# Substitutions in an antibody Fv modelled against POX18

The starting design was an antibody Fv modelled on the oleate-induced peroxisomal protein POX18 of *Candida maltosa*. All structures and outcomes here are predictions, with no affinity measurements behind them.

Target: SVEVDGFNASPLFKELHEGLADKSKAEEAVKAVNAVIVITLKNKEGKEQSWVLDLKKAGTLAKVDGAAPKGDVQLILKDVDFVKLANNKVNGQKLFMNGKLKVKGNMMKATAIESVFKKLDPRPKL

Starting design: VH: EVQLVQSGAEVKKPGESLKISCKGSGYEFTYYQYGWVRQMPGKGLEWMGIIIPVWNAIRYSPSFQGQVTISADKSITTAYLQWSSLKASDTAMYYCARVDEEDGDYVGYWGQGTLVTVSS VL: DIVMTQTPLSSPVTLGQPASISCRSSQSLLDSRDGTYLSWLQQRPGQPPRLLIYKVSNRFSGVPDRFSGSGAGTDFTLKISRVEAEDVGVYYCMQTRHLPYTFGGGTKVEIK

Predicted structure:
Amino acid sequence: SVEVDGFNASPLFKELHEGLADKSKAEEAVKAVNAVIVITLKNKEGKEQSWVLDLKKAGTLAKVDGAAPKGDVQLILKDVDFVKLANNKVNGQKLFMNGKLKVKGNMMKATAIESVFKKLDPRPKL
Amino acid sequence: EVQLVQSGAEVKKPGESLKISCKGSGYEFTYYQYGWVRQMPGKGLEWMGIIIPVWNAIRYSPSFQGQVTISADKSITTAYLQWSSLKASDTAMYYCARVDEEDGDYVGYWGQGTLVTVSS
Amino acid sequence: DIVMTQTPLSSPVTLGQPASISCRSSQSLLDSRDGTYLSWLQQRPGQPPRLLIYKVSNRFSGVPDRFSGSGAGTDFTLKISRVEAEDVGVYYCMQTRHLPYTFGGGTKVEIK
Repeated sequence: SVEVDGFNASPLFKELHEGLADKSKAEEAVKAVNAVIVITLKNKEGKEQSWVLDLKKAGTLAKVDGAAPKGDVQLILKDVDFVKLANNKVNGQKLFMNGKLKVKGNMMKATAIESVFKKLDPRPKL
Repeated sequence: EVQLVQSGAEVKKPGESLKISCKGSGYEFTYYQYGWVRQMPGKGLEWMGIIIPVWNAIRYSPSFQGQVTISADKSITTAYLQWSSLKASDTAMYYCARVDEEDGDYVGYWGQGTLVTVSS
Repeated sequence: DIVMTQTPLSSPVTLGQPASISCRSSQSLLDSRDGTYLSWLQQRPGQPPRLLIYKVSNRFSGVPDRFSGSGAGTDFTLKISRVEAEDVGVYYCMQTRHLPYTFGGGTKVEIK
């Protein structure tokens, strides 16, 4: 399971994981994103959890058990801010400018997560 | 052969504008972030701010917010530091630096510096 | 902002003798995922800063092994085992854990 108790992002990760079970969507996402994205969130209680979104080869989303791999890019932010990003309430540029997002790895892939939401998140947007 | 080459020294008067440059070569410019550092005469180093060029995302140190503009032009692999109206207190050496995020955050490559002198 | 406090302010040293520079941060520089974000820079007279040590103890490319770093959490040390004439300059610790990045006040190493 990709859901983790205490994280507001869990329903989103569930939707992304189920979306990637569709082979056609997974292949489309891999073609569009071409990156391994590591997402590290901290919740209100200070607990950290990472997920690996492999949109370079496998077309999969997995919860990390143990140390997070490097991936092509890592996004580090609070759980609530990631949910805002996914809900299009803020963009990654704004999060970075306000000190709410740390980006590590290949900066060429810094916006990749926004492509993921565009391709795989079926939820209505405002 | 990573190089950051900065524009030449500037002698200016208070109130004038100025844009200094930092050209990166020998690597993929858009892989990295770029910082600007001020060193006032006889003083230590001060972080001014950082830019992610591919994202045009900028974060200023609080004391420099609203005082300078940081920008970049990916097409010519150049970062910029800019003042709309210089003050005598802006007299300093300014360094650009490449921030490496691959194995951890460190600042391994520095430009040669641009001396800015602002006097009546 | 993370405050970096560096001592001594000045370190006059006889050629061939060791030098030791201390740095304390106002909060931990440890990232549980990725190590400790403490670097040491050297600035020779009239030159730009040069990275010596990153992540506490890793020597950057081209840095002689007489330079070493140690420490953890909030307390860090740069050592020069045998000071040479070319080591004259100002040394800075620098944290890269949180923006804005911040520097210690500098330690001037000079030959007495």

Residues were numbered sequentially along each chain, not by an antibody convention. Heavy CDR-H2 covered a largely hydrophobic patch, with heavy Trp55 lying against target Gly92, Gln93, Leu101, Val103, Ala110 and Thr111, and heavy Ile52 against target Phe96 and Met107. CDR-H1 followed the target loop from Asn106 to Met108. Heavy Asp103, heavy Asp105 and light Asp34 formed salt bridges with target Lys70, Lys102 and Lys104, respectively, while light Arg33 paired with target Glu48.

Each trial was built from, and compared with, the best design so far, called the parent sequence.

## Trial 1: heavy Thr30→Met, Tyr31→Asn and Tyr32→Pro

Heavy Thr30→Met, Tyr31→Asn and Tyr32→Pro together ranked far worse and were discarded. Heavy Tyr31 had rested against target Asn106 and shared a main-chain hydrogen bond with target Met107, while its neighbours only grazed that loop. The variant could not be placed reliably on the target. Proline restricts the backbone and may have distorted CDR-H1, but its effect was not isolated.

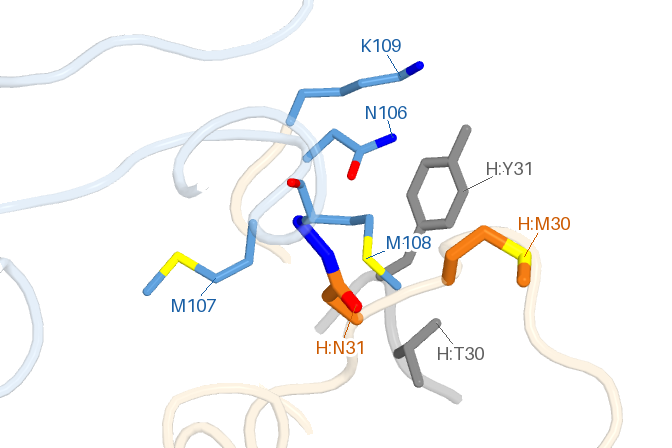
Heavy Tyr31→Asn and Thr30→Met beside target Asn106 to Lys109, with old side chains gray, new ones orange and target residues blue. These views use one predicted model apiece and draw its polar contacts as dashes; only those that persist from model to model count as bonds in the text.

## Trial 2: heavy Glu101→Tyr

Heavy Glu101→Tyr ranked about level with the parent sequence and was not kept. The glutamate had lain against target Lys104. Tyrosine held that contact, extended to target Gly105 and Met107, and hydrogen-bonded to the Gly105 backbone. Among other shifts, the salt bridges from heavy Asp103 to target Lys70 and from light Arg33 to target Glu48 disappeared, possibly offsetting the added packing.

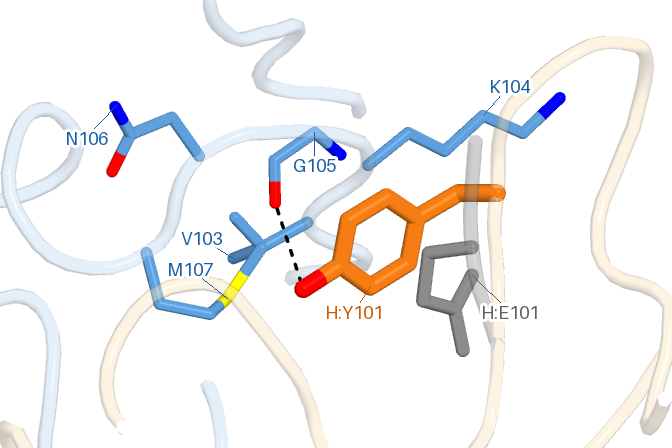
Heavy Glu101→Tyr with target Lys104, Gly105 and Met107.

## Trial 3: heavy Glu101→Asp

With heavy Glu101→Asp the ranking was essentially unchanged, and the parent sequence stood. The shorter acid lay against target Gly105 and Met107 instead of Lys104. New salt bridges joined heavy Glu102 to target Lys70 and light Asp31 to target Lys102. The contacts did not explain why these additions brought no benefit.

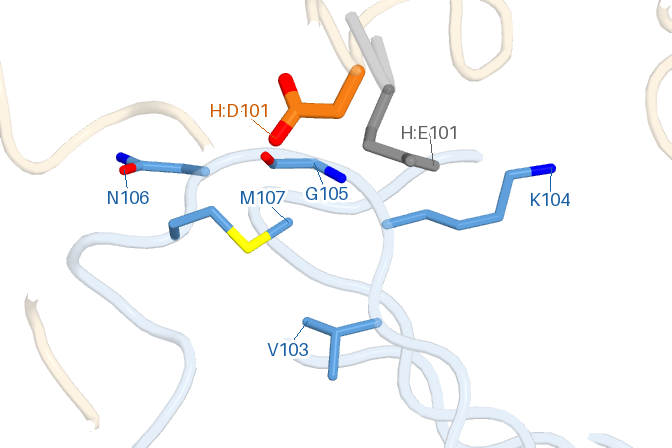
Heavy Glu101→Asp alongside target Val103 to Met107.

## Trial 4: heavy Val54→Phe and Val99→Trp, light Arg33→Ile

The variant carrying heavy Val54→Phe, heavy Val99→Trp and light Arg33→Ile ranked far worse and was dropped. Heavy Val54 had contacted target Met107 and Met108, whereas heavy Val99 had no consistent target partner. Light Arg33 had lain across target Thr40 and Ile76 while pairing with Glu48. No dependable complex emerged, so crowding by the aromatic rings and loss of the positive charge both remained possible causes.

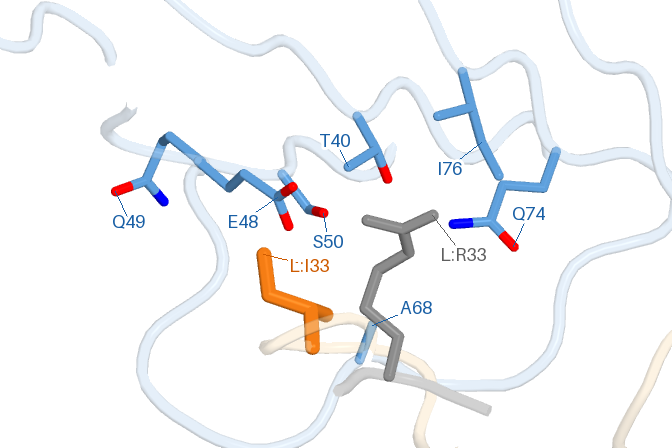
Light Arg33→Ile near target Thr40, Glu48 and Ile76.

## Trial 5: light Arg33→Trp

On its own, light Arg33→Trp ranked far worse, so arginine stayed. The variant's position on the target was too uncertain to assign contacts. Arginine had offered a flexible aliphatic stem to target Thr40 and Ile76 and a charged tip to target Glu48, a combination that a rigid, neutral indole presumably could not replace.

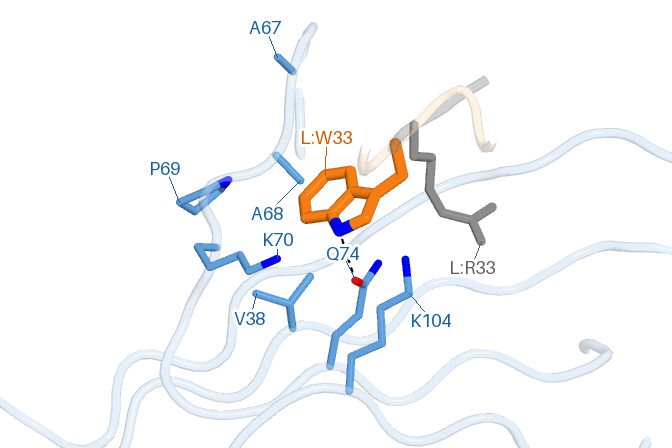
Light Arg33→Trp with target Val38, Pro69, Lys70 and Gln74.

## Trial 6: heavy Tyr31→Ala and Asn56→Asp, light Leu99→Glu

Combining heavy Tyr31→Ala, heavy Asn56→Asp and light Leu99→Glu gave a design that ranked worse and was set aside. In the parent sequence, heavy Tyr31 met target Asn106 and Met107, the heavy Asn56 backbone bonded to target Gln93, and light Leu99 touched target Phe96. The variant yielded no trustworthy arrangement. A carboxylate beside that phenylalanine may have been unfavorable, although this trial could not apportion the loss.

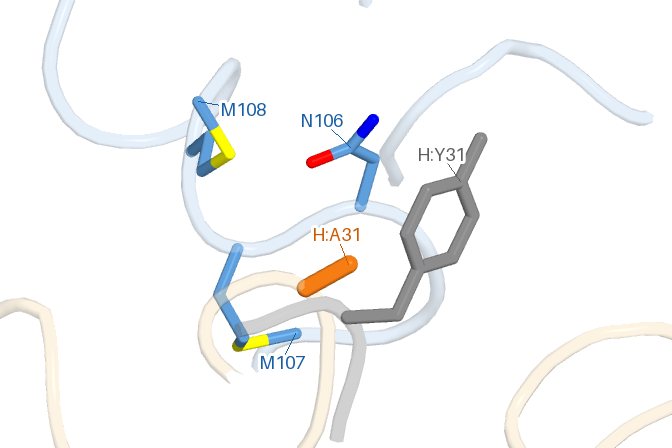
Heavy Tyr31→Ala beside target Asn106, Met107 and Met108.

## Trial 7: heavy Ile52→Met and Asn56→His, light Tyr37→Trp

Heavy Ile52→Met, heavy Asn56→His and light Tyr37→Trp probably ranked worse as a group and were not adopted. Methionine kept the contacts with target Phe96 and Met107 and added Val103, and histidine preserved the backbone bond to target Gln93. Tryptophan lost the hydrogen bond that light Tyr37 had made to target Lys104, and light Asp34 replaced heavy Asp103 as the partner of target Lys70. The missing hydroxyl may have mattered, but it was not tested separately.

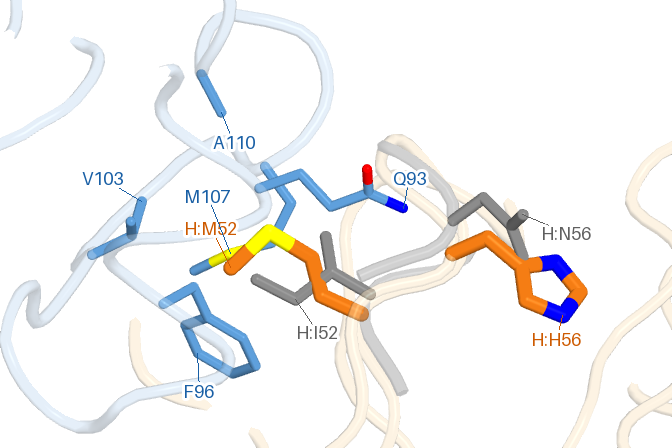
Heavy Ile52→Met and Asn56→His with target Gln93, Phe96, Val103 and Met107.

## Trial 8: heavy Tyr32→Phe

The substitution heavy Tyr32→Phe ranked worse, and tyrosine was retained. Either ring only brushed target Met107. Heavy Val54 lost its contact with that methionine, while heavy Trp55 gained one with target Phe96. These small shifts offered no clear explanation, though the hydroxyl may have helped support the antibody's own loops.

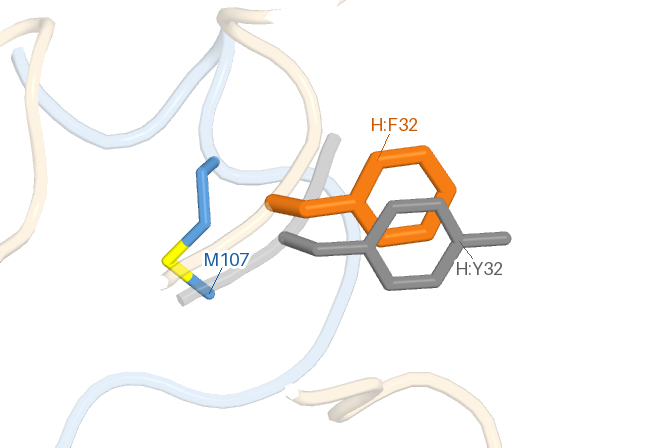
Heavy Tyr32→Phe next to target Met107.

## Trial 9: heavy Tyr31→Ala

Made alone, heavy Tyr31→Ala ranked better and entered the parent sequence. Alanine gave up the ring's contact with target Asn106 but kept the main-chain hydrogen bond to target Met107. Heavy Ile50 also parted from target Phe96. The useful interaction at this position therefore seemed to come from the backbone, which a small side chain may have let settle more easily. The loss in trial 6 thus likely arose from the other substitutions or from the combination.

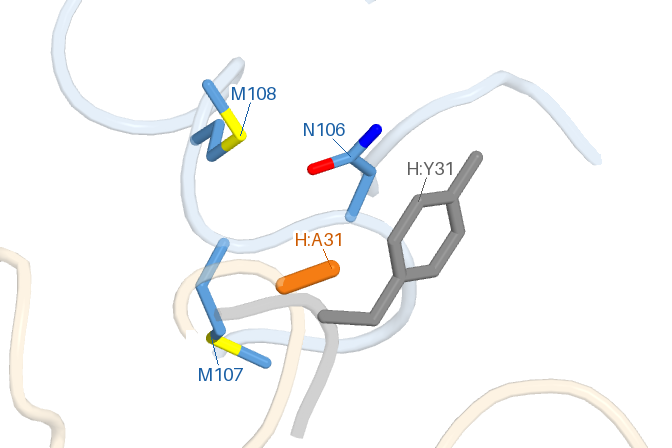
Heavy Tyr31→Ala at the target loop from Asn106 to Met108.

## Trial 10: heavy Glu101→Thr

Heavy Glu101→Thr ranked far better and was carried forward. In the updated parent sequence, glutamate had touched target Lys104 and Met107. Threonine stayed against Lys104, hydrogen-bonded to it through its own backbone, and also bonded to the backbone of target Gly105. Heavy Asp105 gained a salt bridge with target Lys102, and light Asp34 closed against target Lys104.

Tyrosine had also removed the charge and bonded to Gly105, and aspartate had also been short, yet neither helped. The advantage plausibly came from having a hydroxyl on a compact, neutral side chain that fitted close to the target backbone.

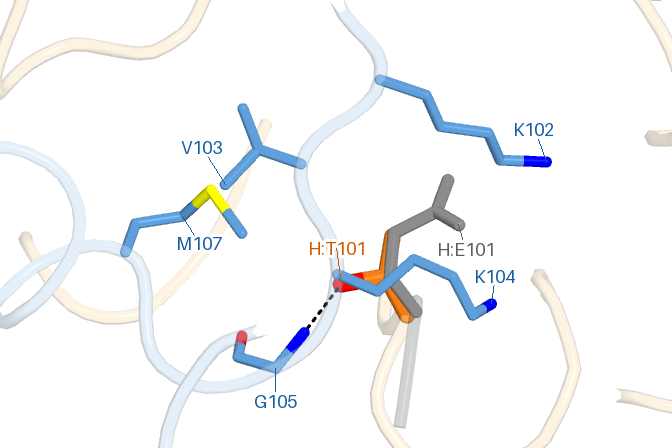
Heavy Glu101→Thr with target Lys102, Lys104, Gly105 and Met107.

## Trial 11: heavy Ile52→Leu and Thr101→Phe, light Thr96→Glu

Together, heavy Ile52→Leu, heavy Thr101→Phe and light Thr96→Glu ranked far worse, leaving the parent sequence unchanged. Leucine still met target Phe96 and Met107, while light Glu96 lost a faint contact with target Lys102. Phenylalanine lay against target Gly105 and Asn106 without threonine's hydrogen bonds. Heavy Asp105 also lost its salt bridges to target Lys102 and Lys104, and heavy Gln33 its bond to the target Val103 backbone. Disruption of this polar network was a likely cause, though no single substitution could be blamed.

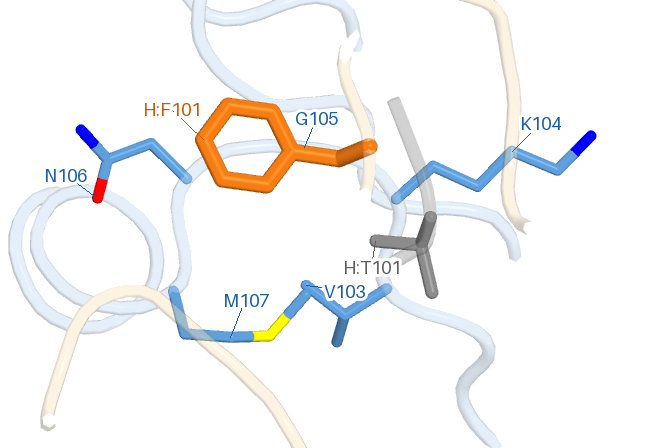
Heavy Thr101→Phe beside target Lys104, Gly105 and Asn106.

## Trial 12: heavy Thr30→Ala, Ile58→Ala and Glu102→Ser

The design with heavy Thr30→Ala, Ile58→Ala and Glu102→Ser ranked slightly better and became the parent sequence. Heavy Ala30 formed a main-chain hydrogen bond with target Met108, which threonine had only skimmed. Heavy position 58 remained at the fringe of target Phe96 and Met97, and serine gave up the glutamate's backbone bond to target Lys70. Elsewhere, heavy Ala57 reached target Met97, while the losses included heavy Asn56 with target Gln93 and light Leu99 with target Phe96. The modest net gain could be credited only to the set.

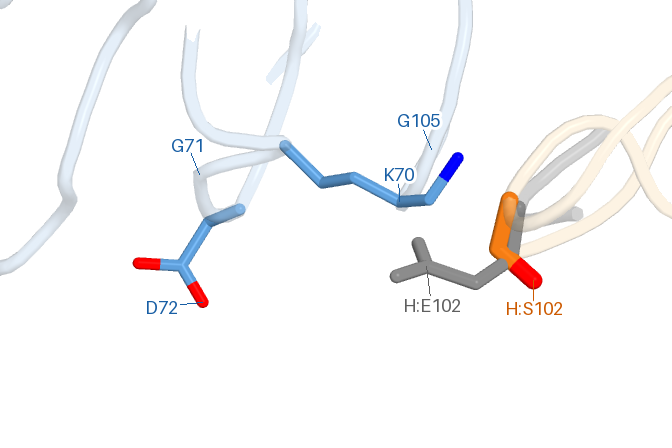
Heavy Glu102→Ser near target Lys70, Asp72 and Gly105.

## Trial 13: light Asp34→Thr

Light Asp34→Thr made little difference to the ranking and was not retained. Aspartate had formed salt bridges with target Lys70 and Lys104, whereas threonine scarcely reached Lys104. The heavy Thr101 backbone bond to target Lys104 and the heavy Asp105 bridge to target Lys102 were also lost. New contacts, including heavy Ile52 with target Val103 and heavy Ser102 with target Gly105, may have compensated. None of the lost bonds appeared indispensable.

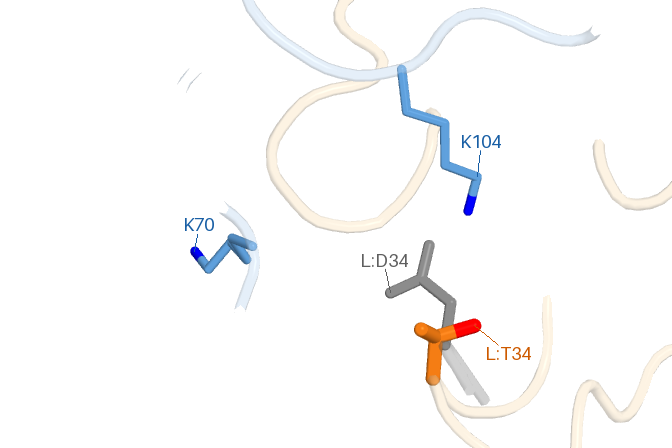
Light Asp34→Thr with target Lys70 and Lys104.

## Trial 14: heavy Arg59→Leu

Heavy Arg59→Leu ranked worse and was discarded. Arginine had stretched across target Phe96, Met97 and Gly99, but leucine reached only Met97. Despite some new packing elsewhere, the hydrogen bonds from heavy Ala30 to target Met108 and from heavy Gln33 to target Val103 vanished. Since the arginine had formed no salt bridge with the target, its length may have counted for more than its charge.

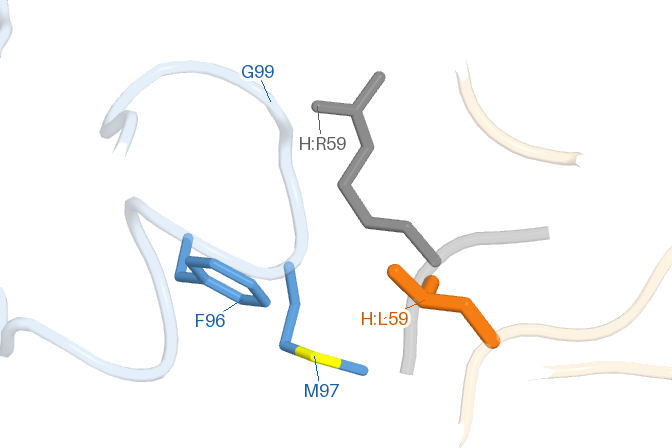
Heavy Arg59→Leu beside target Phe96, Met97 and Gly99.

## The highest-ranked design

The design from trial 12 was the best overall and ranked far better than the start, with a confidently predicted interface. It carried heavy Thr30→Ala, Tyr31→Ala, Ile58→Ala, Glu101→Thr and Glu102→Ser, with the light chain unchanged.

Final design: VH: EVQLVQSGAEVKKPGESLKISCKGSGYEFAAYQYGWVRQMPGKGLEWMGIIIPVWNAARYSPSFQGQVTISADKSITTAYLQWSSLKASDTAMYYCARVDTSDGDYVGYWGQGTLVTVSS VL: DIVMTQTPLSSPVTLGQPASISCRSSQSLLDSRDGTYLSWLQQRPGQPPRLLIYKVSNRFSGVPDRFSGSGAGTDFTLKISRVEAEDVGVYYCMQTRHLPYTFGGGTKVEIK

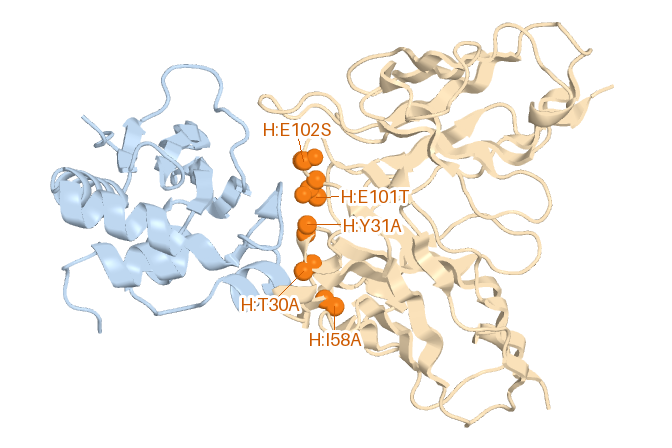
The whole final complex, with the target pale blue, the binder pale orange and side chains that differ from the start as orange spheres.

## What the predictions favored against POX18

The modelled interface rested on hydrophobic cover around target Phe96 and Met107, supplied by the large ring of heavy Trp55, by heavy Ile52 and Ala57, and by the long side chain of heavy Arg59. Beside it, heavy Asp103, heavy Asp105, light Asp34 and light Tyr37 engaged the target's lysines. Light Asp34 tolerated threonine, while heavy Trp55, Asp103 and Asp105 were never varied.

The predictions favored small residues where the antibody met the target backbone from Lys104 to Met108. Threonine at heavy 101 gave the largest gain, which neither aspartate nor tyrosine reproduced. Alanine helped at heavy 31 and was at least compatible at heavy 30.

The predictions argued against replacing light Arg33 with tryptophan, shortening heavy Arg59 to leucine, or removing the hydroxyl of heavy Tyr32. Proline in CDR-H1, added aromatic bulk at heavy 54 and 99, and an acid facing target Phe96 were suspect, but were tested only in combinations. Overall, a close backbone fit appeared to serve this target better than extra side-chain bulk.